Mutational analysis of a nanobody designed against a Hymenoscyphus SCF subunit

The target is an SCF E3 ubiquitin ligase complex subunit from Hymenoscyphus.

Target sequence: MSSSATTILTLVSEDRVNVLVDKDAISGRSSLISDLLADLDEAAAEYPIPISKVKGDILKKVVEWCEHHKDDASEPQNLAGKKVSTWDQEFFNNEDDVTFDIILAANFLEIKGLLHLGVKLVANQIRGLNAQQIREKFGLEDDLTPEEKDRIRRENAWADDL

Starting nanobody sequence: QVQLQESGGGLVQAGGSLRLSCAASGNSISRLVMGWYRQAPGKEREFVAAITSNGGTAYADSVKGRFTISRDNAKNTVYLQMNSLKPEDTAVYYCASTSGLYWGQGTQVTVSS

Nothing here is measured experimentally; all structures and effects on binding are computational predictions.

The first candidate carries N54R in CDR2, and predicted binding is much weaker than for the starting design. The original asparagine only grazes target K70 and D71, and with arginine the nanobody cannot be placed reliably. A long, positive side chain may be hard to accommodate beside that lysine.

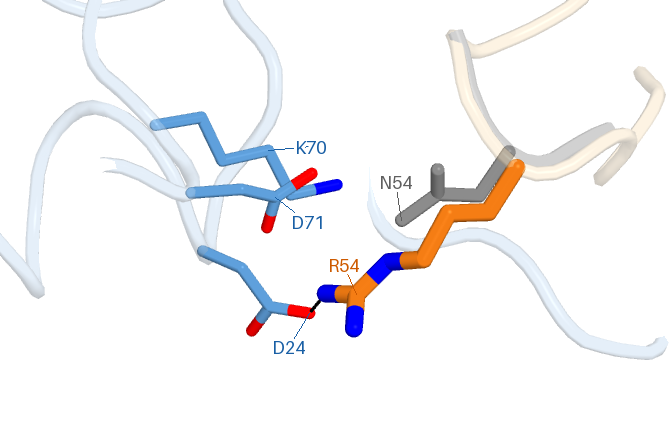
N54R, with the old side chain in gray, the new one in orange and target D24, K70 and D71 in blue. The close-ups each come from a single predicted structure, whose polar contacts are dashed; the text goes by what most predictions agree on, which may be fewer bonds.

Y59R, also in CDR2, is predicted to be tolerated, with essentially no change. Neither side chain makes a lasting contact with the target, which probably explains the indifference, although the backbone hydrogen bond from binder V33 to target E67 is lost. The starting design remains the incumbent.

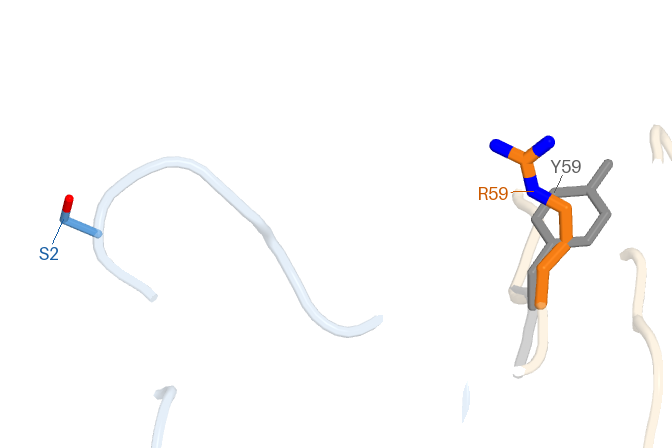
Y59R, shown with target S2.

The N54Y candidate is far inferior by the score. Asparagine's slight contact with target K70 and D71 again gives way to an uncertain binding mode. Because neutral tyrosine fares as poorly as arginine, bulk or the loss of asparagine itself is a likelier cause than charge alone.

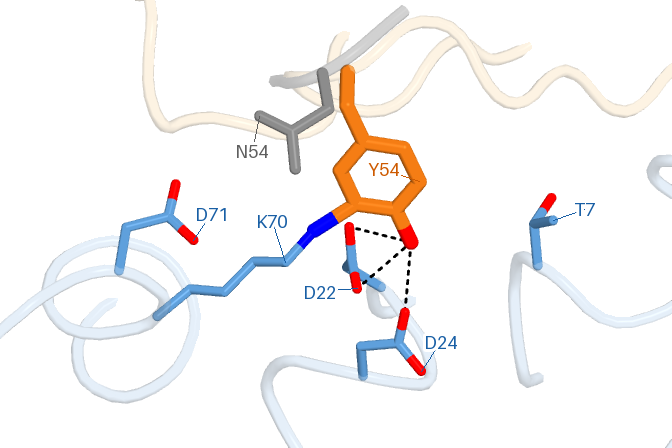
N54Y, shown with target T7, D22, D24, K70 and D71.

R31Y in CDR1 makes predicted binding much stronger, and this candidate becomes the incumbent. Arginine lies against target H68, hydrogen-bonds to its backbone and forms a salt bridge with D72. Tyrosine trades those polar links for hydrogen bonds to target E64 and W87, while its ring rests against E64, E67, H68 and W87. This helical patch, with two rings of its own, appears to suit a broad aromatic face better than a flexible charged chain.

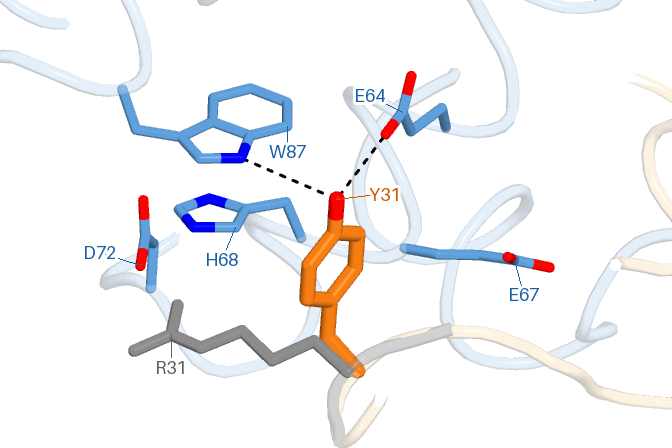
R31Y, shown with target E64, E67, H68, D72 and W87.

In CDR3, S99K is predicted to be severely damaging. The incumbent's serine sits lightly against target V19, L20, K60 and V63, whereas the lysine variant has no dependable placement. Lysine may crowd this largely nonpolar site and bring like charge close to target K60.

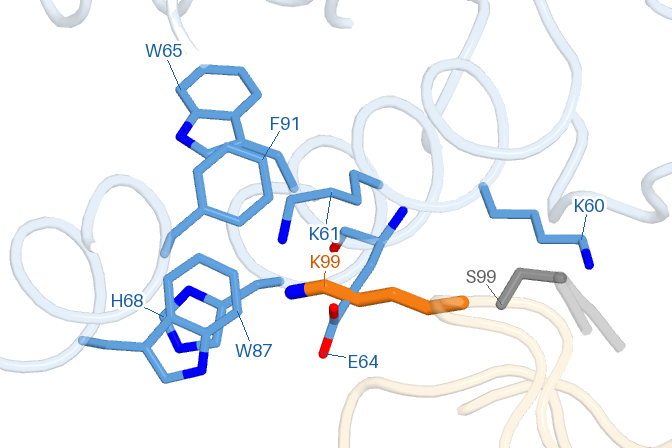
S99K overlaid on the earlier design's pose, with target K60, K61, E64, W65, H68, W87 and F91.

A candidate combining Y31F and S99N is superior by the score, and both mutations are carried forward. Phenylalanine keeps the ring contacts with target E64, E67, H68 and W87 without tyrosine's hydrogen bonds, suggesting that the hydroxyl is dispensable. Asparagine settles against target V63, which serine only brushes, and binder N54 gains a hydrogen bond to target K70. The gain cannot be assigned to either mutation alone.

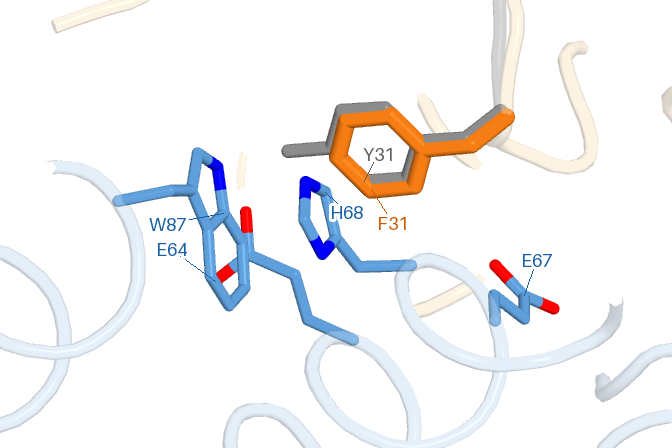
Y31F, shown with target E64, E67, H68 and W87.

With N99T, predicted binding is far weaker than for the new incumbent. Asparagine's contact with target V63 has no clear replacement, since the complex is no longer modelled with confidence. Threonine branches next to the backbone and lacks the amide, and either difference could disturb CDR3.

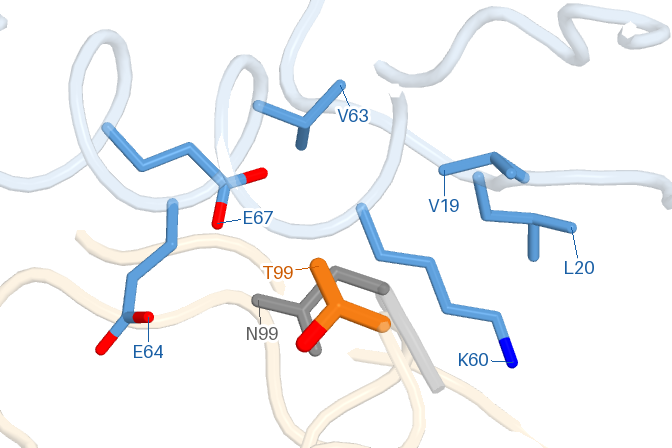
N99T, shown with target V19, L20, K60, V63, E64 and E67.

The CDR2 mutation T52A is predicted to be highly damaging. Threonine lies against the target strand residues I8 and D22, and trimming it to alanine leaves the nanobody without a well-defined position. The lost methyl and hydroxyl groups may be needed to fill this part of the interface.

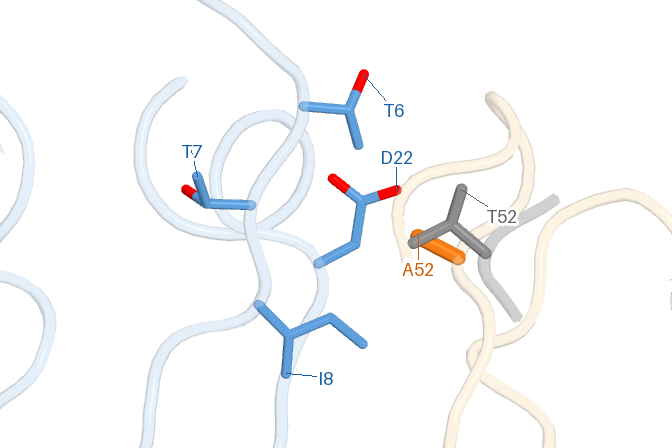
T52A, shown with target T6, T7, I8 and D22.

Introducing T52K and S53K together gives a candidate that is greatly inferior by the score. In the incumbent, threonine meets target I8 and D22 while serine skims D22 and K70. Although lysine could in principle pair with the aspartate, no convincing complex emerges. Losing the threonine may be enough, as T52A suggests, but the two mutations are not separated here.

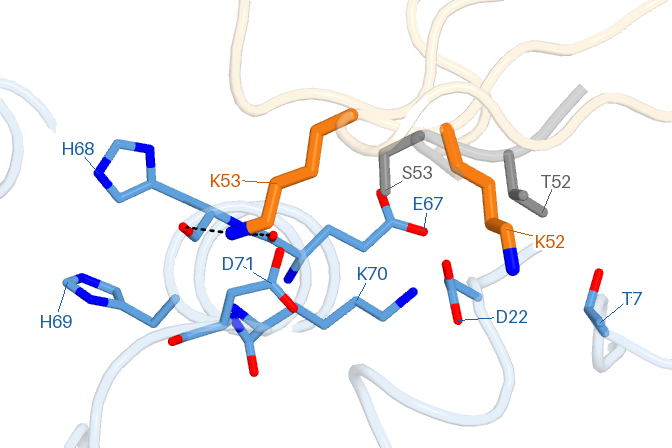
T52K and S53K, shown with target T7, D22, E67, H68, H69, K70 and D71.

N99A leaves predicted binding much weaker. The asparagine that rests on target V63 is removed, and the binding mode becomes uncertain. Alanine is small and unbranched, so crowding cannot explain every loss at this position; asparagine's shape or polarity may itself matter.

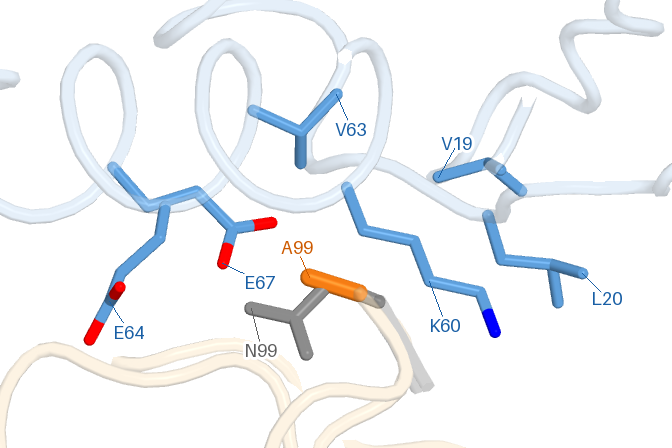
N99A, shown with target V19, L20, K60, V63, E64 and E67.

The paired mutations N99V and G100D are predicted to be strongly damaging. They replace the asparagine against target V63 and a glycine that brushes target K60, and no reliable new contacts can be assigned. The result fits the other losses of binder N99, although aspartate could also restrict a loop conformation that glycine permits.

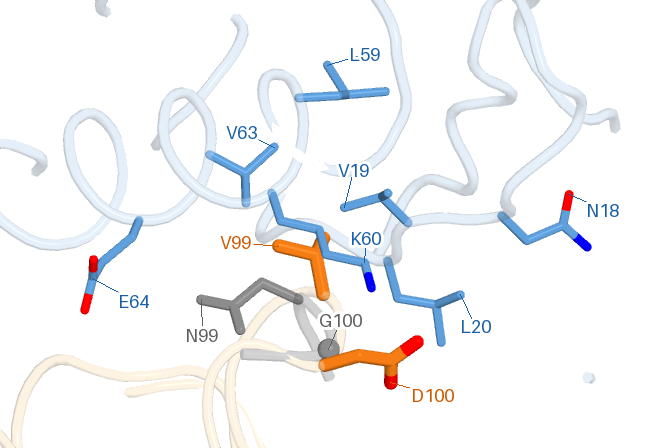
N99V and G100D overlaid on the earlier design's pose, with target N18, V19, L20, L59, K60, V63 and E64.

V33S in CDR1 is predicted to be advantageous and joins F31 and N99 in the incumbent. Valine contacts target I8, D22 and E67 and makes a backbone hydrogen bond to E67. Serine gives up that packing but keeps the backbone bond and adds a side-chain hydrogen bond to the same glutamate. Binder A50 also comes to rest against target I8. A hydroxyl plausibly suits the nearby carboxylate better, with the alanine making up some of the lost nonpolar contact.

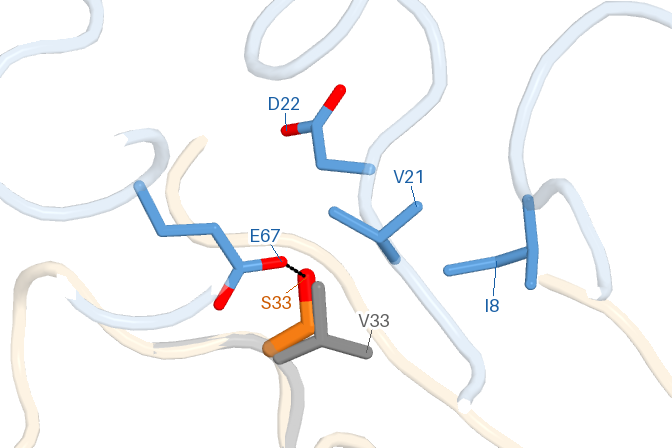
V33S, shown with target I8, V21, D22 and E67.

Predicted binding is about the same with T57Y in CDR2, and the mutation is not retained. Threonine makes only glancing contact with target S4 and T7, which tyrosine extends just as lightly to S3. Binder D61 gains a hydrogen bond to target S2, but these contacts with the N-terminal segment seem to add little.

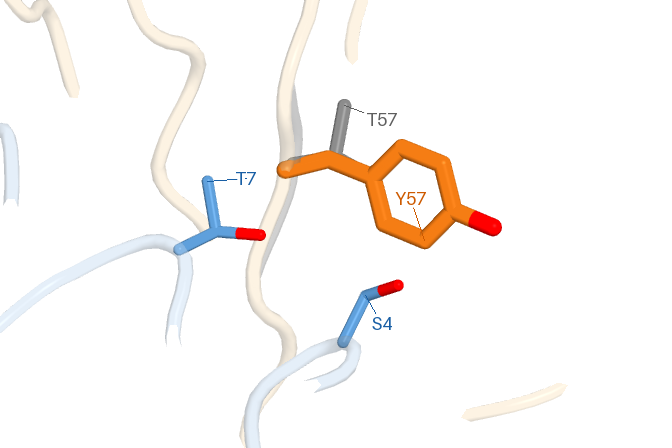
T57Y, shown with target S4 and T7.

The candidate bearing L101F in CDR3 is far inferior by the score. Leucine nestles against K60, K61 and E64 on a target helix, whereas the phenylalanine variant cannot be positioned with confidence. The aliphatic stems of these charged residues may accommodate leucine more readily than a larger, rigid ring.

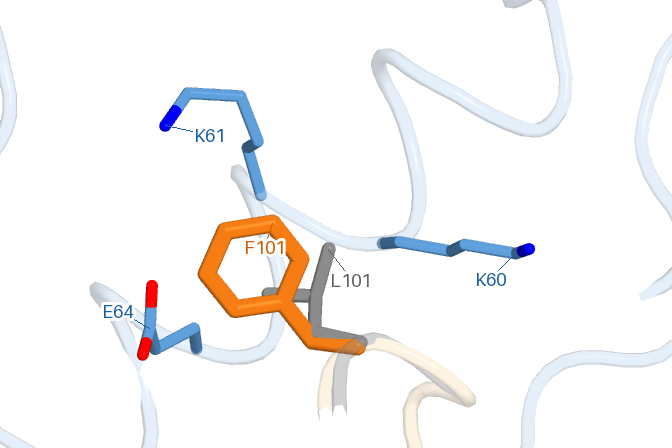
L101F overlaid on the earlier design's pose, with target K60, K61 and E64.

Combining F31R with G100Q makes predicted binding much weaker. Arginine recovers its original hydrogen bond to the target H68 backbone and its salt bridge with D72, but of phenylalanine's packing against target E67, H68 and W87, only that with H68 remains. Glutamine lies more fully against target K60 than glycine does and hydrogen-bonds to the backbone of target N18. Given the R31Y result, loss of the ring is a likely cause, though G100Q may contribute.

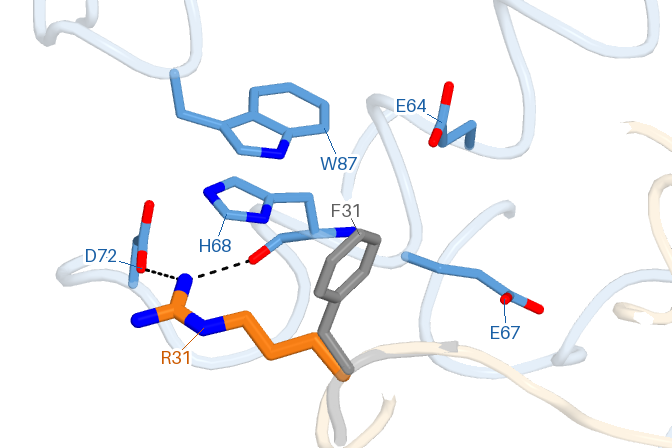
F31R, shown with target E64, E67, H68, D72 and W87.

The best design overall is the V33S candidate, which carries R31F, V33S and S99N relative to the start. Its interface is modelled with confidence, and its predicted binding is much stronger than that of the starting nanobody.

Final sequence: QVQLQESGGGLVQAGGSLRLSCAASGNSISFLSMGWYRQAPGKEREFVAAITSNGGTAYADSVKGRFTISRDNAKNTVYLQMNSLKPEDTAVYYCASTNGLYWGQGTQVTVSS

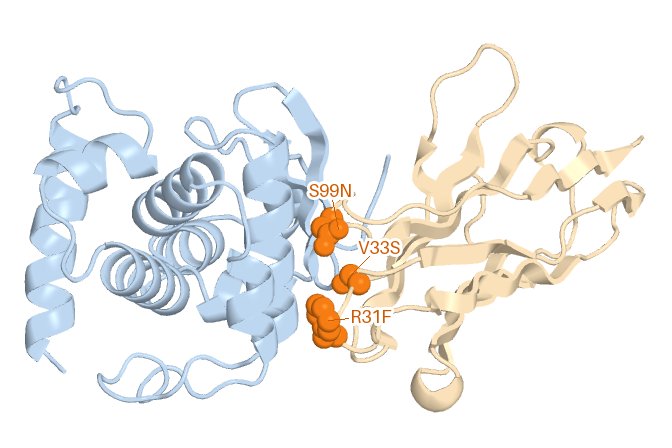
The whole final complex, with the target in pale blue, the binder in pale orange and the side chains that differ from the start as orange spheres.

For this target, the predictions favor an aromatic ring at binder position 31 against target E67, H68 and W87, a small hydrogen-bond donor at 33 facing target E67, and asparagine at 99 against target V63. They also favor keeping threonine at 52 on target I8 and D22, and leucine at 101 along target K60, K61 and E64. Several binder residues that are never mutated complete the modelled interface: F47 and T98 lie against target L20, with T98 also hydrogen-bonding to its backbone, A50 and A58 cover target I8, and Y102 hydrogen-bonds to target E64.

On the binder, the predictions disfavor arginine at 31, bulky residues at 54, alanine at 52, phenylalanine at 101, and lysine, threonine or alanine at 99, as well as the pairs T52K with S53K and N99V with G100D. Overall, they favor closely fitted side chains over added charge, despite the many charged residues on this face of the target.